Side chain substitutions in a minibinder against a pyridoxamine 5'-phosphate oxidase domain

The binder covers a mostly helical surface, where two target helices flank a short stretch of strand and small nonpolar side chains lie among charged ones. The target is a pyridoxamine 5'-phosphate oxidase N-terminal domain-containing protein from a Euryarchaeota archaeon, and the binder has 68 residues. All structures and effects described here come from computer prediction, not from measurement.

Target sequence: MGRVKHTTVKRTRERISERRIRTIVLRVLAETKLCSIATVARGNRAHINTAFFAYSPNLELYFLSDPGSLHCRNLLANPSMAMTVFNSNQRWEAPGRGIQLFGVGRQARGHQGGVAEAIYATRFPAFAQWMKGTTPAERRQAAQLRSYALFRFMPRRVKILDEAEFGGAVFIVAAVRRHRISGGQARVELAWEATEWLVPGGSDHRVG

Starting binder: SEEFEDLDRGRLIDVLRIELAAAMLQGDEDAARRVIEKLRERGVSREELKRLFDIMEDYVEQDYEDLL

Predicted starting complex, target first:
């Protein structure tokens, strides 16, 4: 009881390859199906809600919401949005893992709405089943689901904590760069921007 | 251990299913074929893939069952 525990930050590589960043981000997205969403309310007040989410290979994230909800109305007025994805069952003493994403969110409409719905149904087959349900309970759920809309979150920056990979209190920051490729698809690059860590004594360090 | 392998396999299958759906939405048959092969290599059955094709039927016009 009589002394303060020293915090030791493990050293990590200063620059992290795009492939390694991508693998870690996809691992976190694949292992967790719930996220917390931050939106900006009137008066620049913070607002938070949770949602199930799906994701595309191009790091476009989708969530299903009632368009009349506060977070959806916040996004209509100000598309600035952040999201965190992590396993809430992590033990305090074990290596933590999670990501924070920062960007813009908007309702997915037209063709993009169809794409969002398809990806969401792929991750949550029960959603597809409930849309086609025939029992009274299923029909009520289907009617409710048809009143909802898919929203698309386009992150511009990702911040990664992965204590097993990089040690405690080390954050990898990546810019999300979207490139158009001749003949079709946008390609996404998770470009290393910075490695940030704490040292004993409370100073932040940053490379990048 | 086997627990970590199961988690890694589950995460990979989640990613590959989504990649397959994205390829189908783009009409990229070559990409879809490659992803189906990866899913098969990891033990995803023909019936599991058919269930995905059934879901995707509402969103894509092209029939991908020939690739199974």
């Amino acid at each position: 009881m009589g002394r303060v525990k020293h915090t030791t930050v493990k050293r990590t590589r200063e620059r992290i390859s795009e492939r390694r960043i991508r693998t870690i981000v996809l691992r976190v997205l694949a292992e967790t199906k719930l996220c917390s969403i931050a939106t900006v309310a009137r008066g620049n007040r913070a607002h938070i809600n949770t949602a199930f989410f799906a994701y595309s290979p191009n790091l476009e994230l989708y969530f299903l919401s009632d368009p009349g909800s506060l977070h959806c109305r916040n996004l209509l007025a100000n598309p600035s949005m952040a999201m965190t994805v992590f396993n809430s069952n992590q033990r305090w003493e074990a290596p933590g893992r999670g990501i924070q994403l920062f960007g813009v969110g908007r309702q997915a409409r037209g063709h993009q709405g169809g794409v969002a719905e398809a990806i969401y149904a792929t991750r949550f087959p029960a959603f597809a089943q409930w849309m086609k349900g025939t029992t009274p309970a299923e029909r009520r759920q289907a009617a409710q689901l048809r009143s909802y809309a898919l929203f698309r979150f386009m992150p511009r920056r990702v911040k990664i904590l992965d204590e097993a990979e990089f040690g405690g209190a080390v954050f990898i920051v990546a810019a999300v760069r979207r490139h158009r490729i001749s003949g079709g698809q946008a390609r996404v690059e998770l470009a290393w921007e910075a490695t940030e860590w704490l040292v004993p004594g409370g100073s932040d360090h940053r490379v990048g | 251990s086997e627990e970590f392998e199961d988690l890694d396999r589950g995460r990979l299958i989640d990613v590959l299913r989504i990649e397959l759906a994205a390829a189908m939405l783009q009409g990229d048959e070559d990409a879809a074929r490659r992803v189906i092969e990866k899913l098969r290599e990891r033990g995803v059955s023909r019936e599991e893939l058919k269930r995905l094709f059934d879901i995707m039927e509402d969103y894509v016009e092209q029939d991908y069952e020939d690739l199974l």

Substitutions are always in the binder, and each variant is built on and compared with the running best, initially the starting design.

The first variant is L25E/Y59E. L25, in binder helix 1, rests against the target's V115, A118 and I119, while Y59, in helix 3, touches target A118 and hydrogen bonds to E117. The pair is predicted to be severely damaging, with no reliable placement of the binder. Carboxylates probably suit neither a nonpolar patch nor the neighborhood of another glutamate.

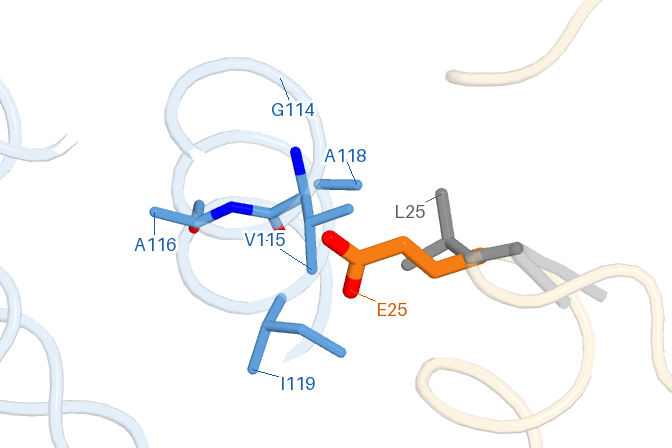
L25E overlaid on the earlier pose near target V115, A118 and I119, with the old side chain gray, the new one orange and target residues blue. Only one of the repeated predictions is pictured each time, with dashes for its possible hydrogen bonds; some don't hold up in repeat predictions, and the text doesn't count them.

A22L/L25Y/I55V changes L25 along with A22, which touches target P57, and helix 3's I55, which meets target A121, P125 and A128. The modelled interface deteriorates sharply. L22 reaches target I119, Y25 shifts to H111, G114 and V115, and V55 loses P125. The displaced ring or the shortened side chain may be responsible.

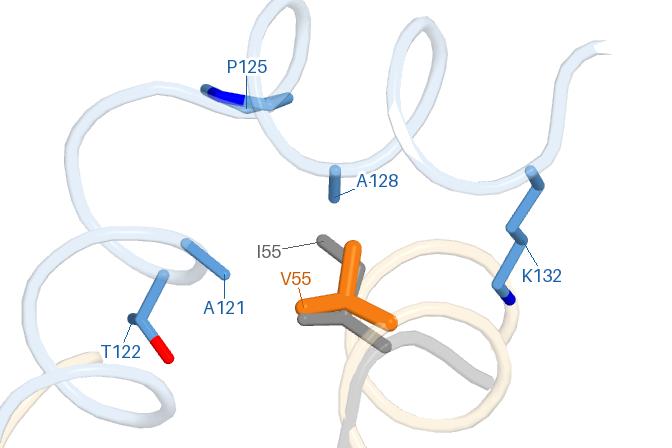
I55V beside target A121, P125 and A128.

D14S/I55H/Y59M alters both helix 3 positions again, plus helix 1's D14, which touches target A30, hydrogen bonds to Y55 and forms a salt bridge with R123. By the model, this variant is far less likely to bind, and its position is uncertain. Serine cannot keep the salt bridge, nor methionine the tyrosine's hydrogen bond, so several losses may add up.

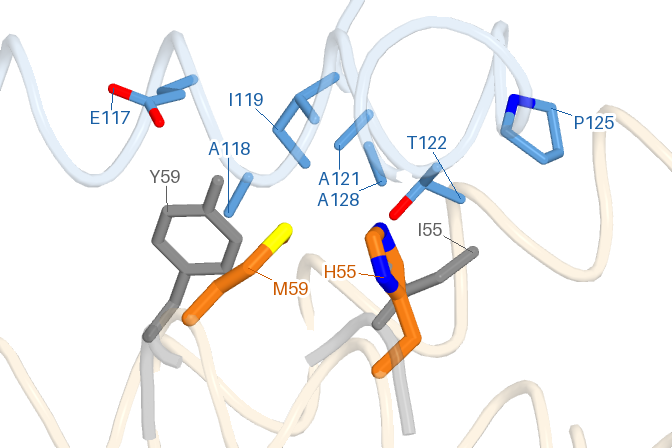
I55H and Y59M overlaid on the earlier pose, near target E117, A121, P125 and A128.

R17L/I55L/Y59R combines changes at the same helix 3 pair with one at R17, which hydrogen bonds to the backbone of target T122. The modelled interaction gets much weaker, leaving no dependable pose. Leucine cannot make that side chain bond, and arginine may replace the aromatic ring poorly despite the nearby target E117.

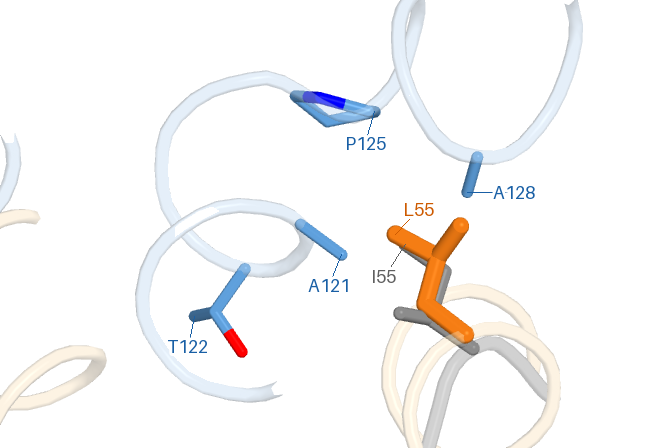
I55L overlaid on the earlier pose, beside target A121, P125 and A128.

In A22I/M56L, the original alanine touches target P57 and the helix 3 methionine touches target A118. This is predicted to be advantageous, and it becomes the running best. I22 contacts target S56 and I119, while L56 keeps A118. Binder V15 gains target Y55, though binder L25 loses target I119. Isoleucine plausibly fills space that alanine leaves empty, but neither substitution is tested alone.

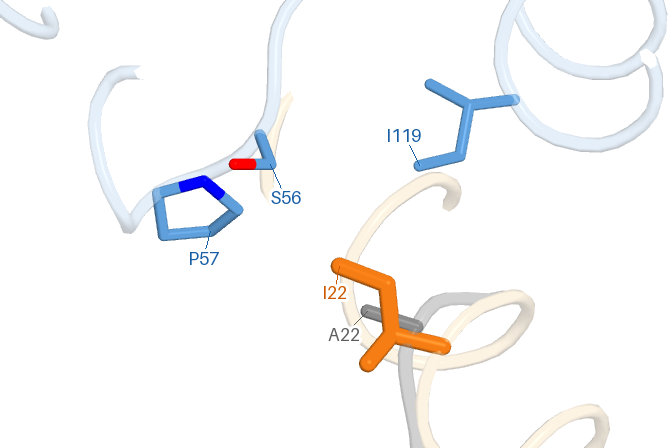
A22I among target S56, P57 and I119.

V15N/E19Y changes two helix 1 residues: V15 leans on target Y55, and E19 has no consistent partner at this stage. The modelled interface deteriorates greatly. N15 hydrogen bonds to target Y55 and Y19 reaches P57, but binder D14 loses its own bond to Y55 and its contact with A30. The new interactions seem to come at the expense of better ones.

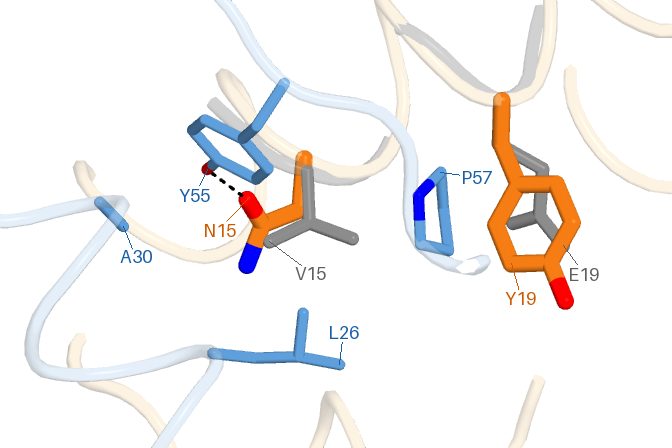
V15N and E19Y near target Y55 and P57.

E3Q/Q26Y involves E3, in the binder's N-terminal loop against target R22, and Q26, which only grazes target Q185. The modelled interaction gets weaker. Q3 stays on target R22 and Y26 settles against Q185, while binder R11 loses target R27 and its salt bridge with E31. Removing a negative charge beside an arginine may contribute.

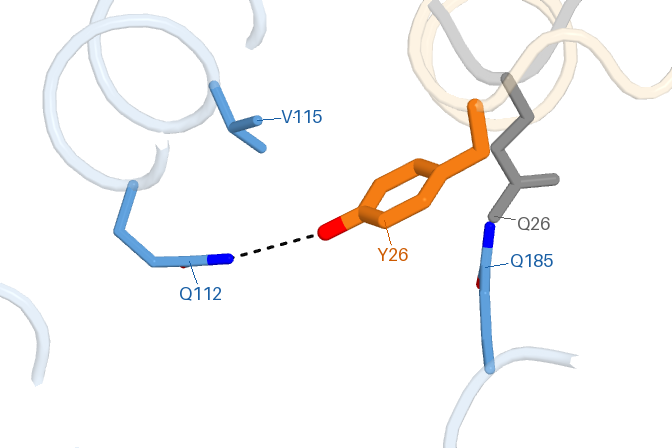
Q26Y near target Q112, V115 and Q185.

E3D/D6L/D58F changes E3, the loop residue D6 that forms a salt bridge with target R19, and D58, which brushes target K132. Heavy damage is predicted. D3 makes a backbone hydrogen bond with target T23 but sits near the like-charged E18. L6 touches target R19 and T23, and F58 meets K132. Repulsion and the lost salt bridge probably outweigh the added packing.

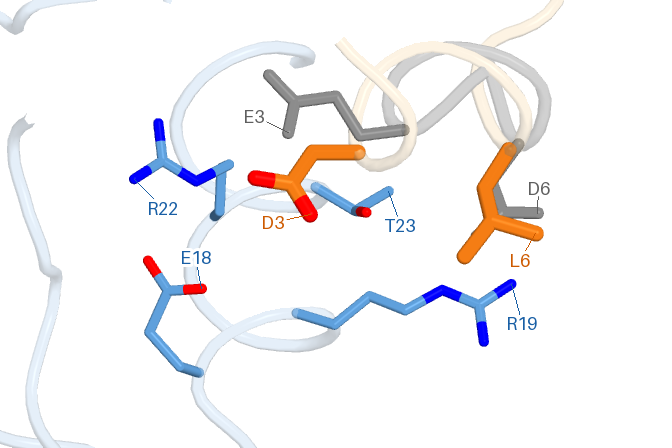
E3D and D6L near target E18, R19, R22 and T23.

I18T/A21E targets the middle of helix 1, where I18 contacts target Y55 and A21 contacts target T122. The model finds binding much less likely and cannot place the binder with confidence. Threonine offers less nonpolar surface, and glutamate probably forces bulk and charge into a tight spot.

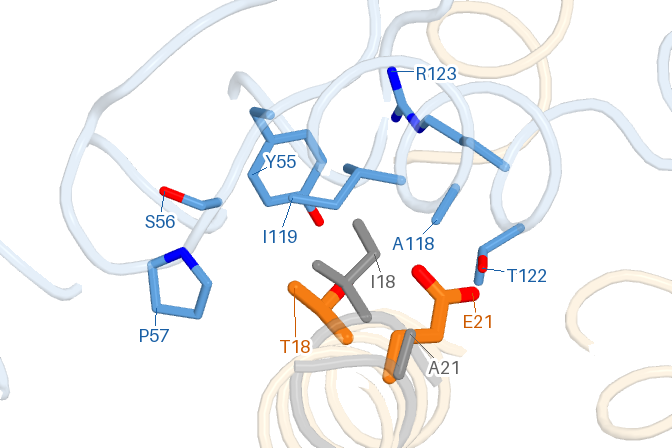
I18T and A21E overlaid on the earlier pose, near target Y55, T122 and R123.

D6Q/R11I/Y59L alters D6, with its salt bridge, Y59, with its hydrogen bond, and R11. That helix 1 arginine touches target A30 and pairs with E31, but also lies close to the positive R27 and R97. The combination is predicted to be damaging. I11 contacts target R27 and A30, L59 keeps E117 and A118 without the hydrogen bond, and Q6 only skims T23 and R27. Binder D14 also loses its bond to target Y55, so the cost may lie in the missing polar interactions.

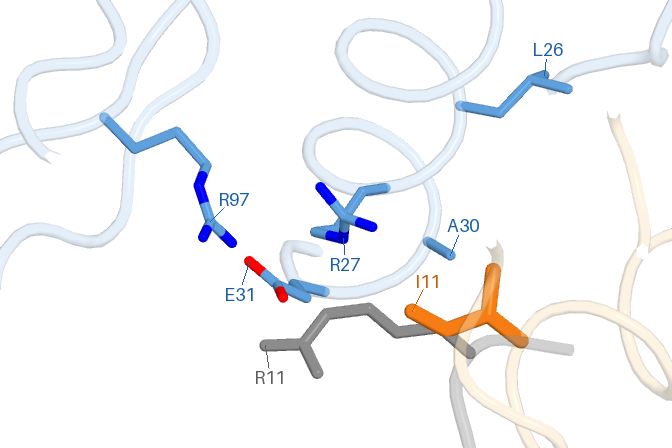
R11I near target R27, A30, E31 and R97.

R11Q/V15I/I18K changes that arginine together with V15 and I18, both resting on target Y55. The modelled interaction becomes far weaker, and no trustworthy pose emerges. Lysine at a nonpolar contact is a likely culprit, though the substitutions cannot be separated.

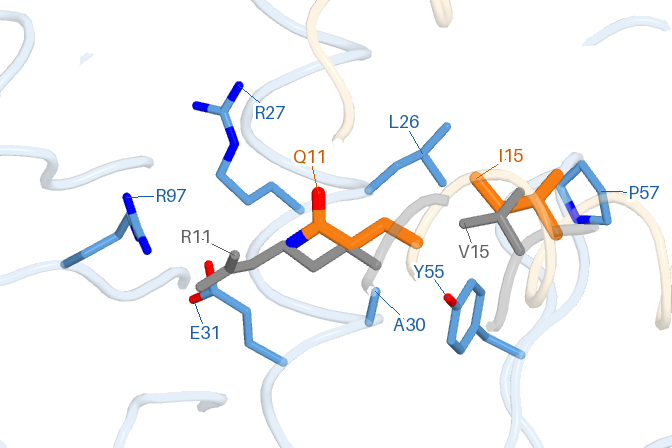
R11Q and V15I near target A30, E31, Y55 and P57.

D6N/D54G/L56A alters D6, paired with target R19, D54, which has a backbone hydrogen bond with target K132, and L56, against target A118. The predicted damage is severe, and the binder's placement is unresolved. Glycine may loosen helix 3, while alanine removes packing and asparagine removes a charge.

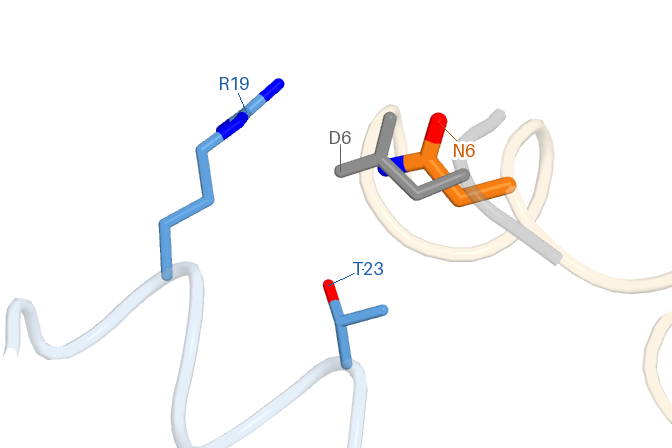
D6N near target R19 and T23.

D6G/R11A/D14Y replaces the residues that form salt bridges with target R19, E31 and R123, respectively. It is predicted to be tolerated, with essentially no change, so the running best stays. Y14 lies against target Y55 and R123 and hydrogen bonds to the Y55 backbone. G6 makes a backbone hydrogen bond with target R27, A11 grazes A30, and binder L7 gains target T23 and L26. These gains may offset the lost salt bridges and the lost contacts of binder V15, I18 and A21.

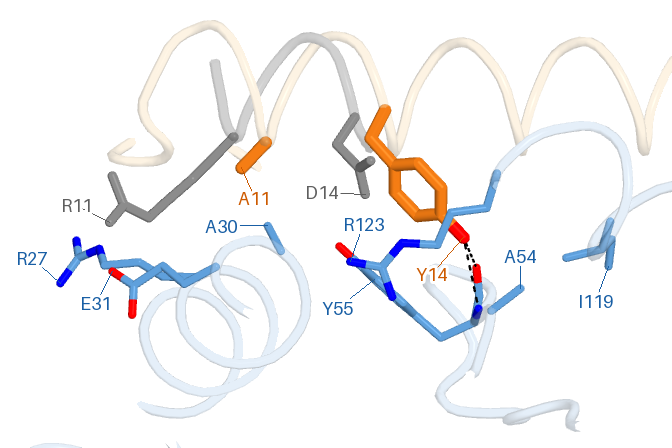
D14Y and R11A near target A30, E31, Y55 and R123.

R11H/L56F puts rings in place of the arginine beside target R27, A30 and E31 and the leucine on target A118. The modelled interface deteriorates markedly. H11 touches target A30 and E31 without the salt bridge, and F56 contacts A118 and T122. The contacts do not clearly explain so large a drop, although phenylalanine may be too bulky here.

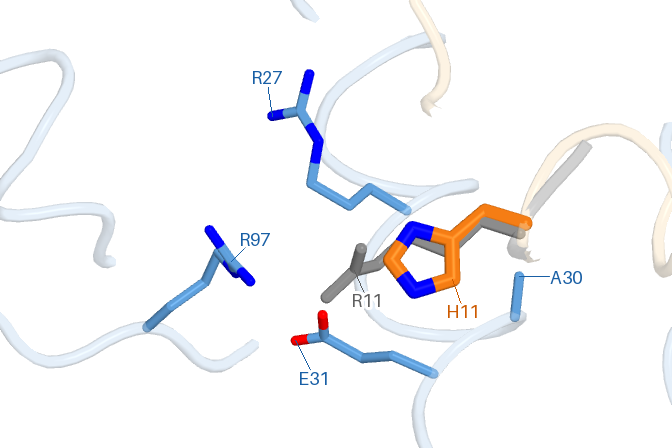
R11H near target R27, A30, E31 and R97.

S1F/D8P/R11A changes two loop residues that lack consistent target contacts, plus R11, with its mix of attraction to target E31 and repulsion from R27 and R97. The modelled interaction gets stronger, making this the running best. P8 rests on target R27, binder L7 gains target T23, A11 lightly touches target A30 and E31, and F1 finds no steady partner. Relief of repulsion and a stiffer loop may both help, but removing R11 does not guarantee a gain, as the other variants there show.

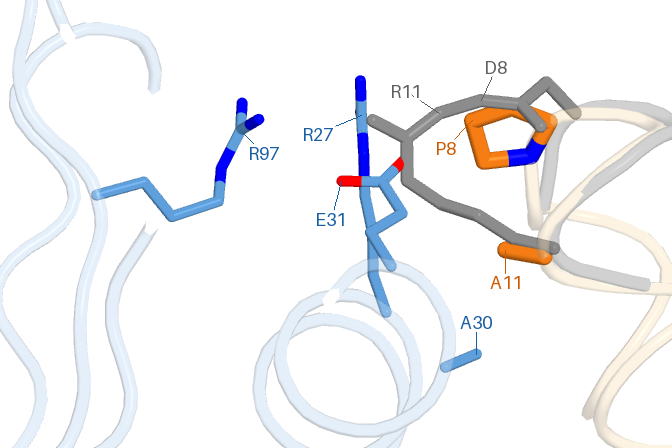
R11A and D8P near target R27, A30, E31 and R97.

The best design overall carries S1F/D8P/R11A/A22I/M56L. Its modelled interface is confident and greatly improved over the start.

Final binder: FEEFEDLPRGALIDVLRIELAIAMLQGDEDAARRVIEKLRERGVSREELKRLFDILEDYVEQDYEDLL

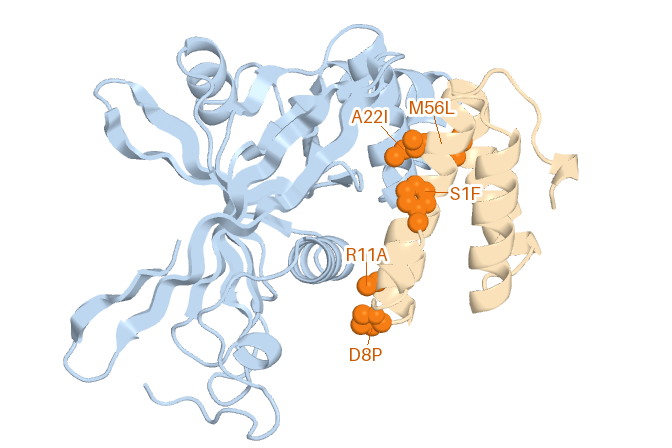
The final complex, with the target pale blue, the binder pale orange and side chains that differ from the start as orange spheres.

Since every variant combines substitutions, the advice for single positions is inference. The predictions favor a nonpolar face on binder helix 1: V15 and I18 on target Y55, a small A21 on T122, I22 on I119 and L25 on A118. In helix 3 they favor I55 across target A121, P125 and A128, leucine at binder position 56, and Y59 for both its ring and its hydrogen bond to target E117.

Around that core, they favor binder D6 against target R19, binder R17 against the target T122 backbone, and binder D14 against target Y55 and R123, although a variant with G6 and Y14 holds level. Near target R27 and R97, binder P8 with a small, neutral A11 fares best. The things to avoid, by the model, are charged or polar side chains on the nonpolar face, aromatic bulk at binder positions 25 and 56, and replacement of I55 or Y59.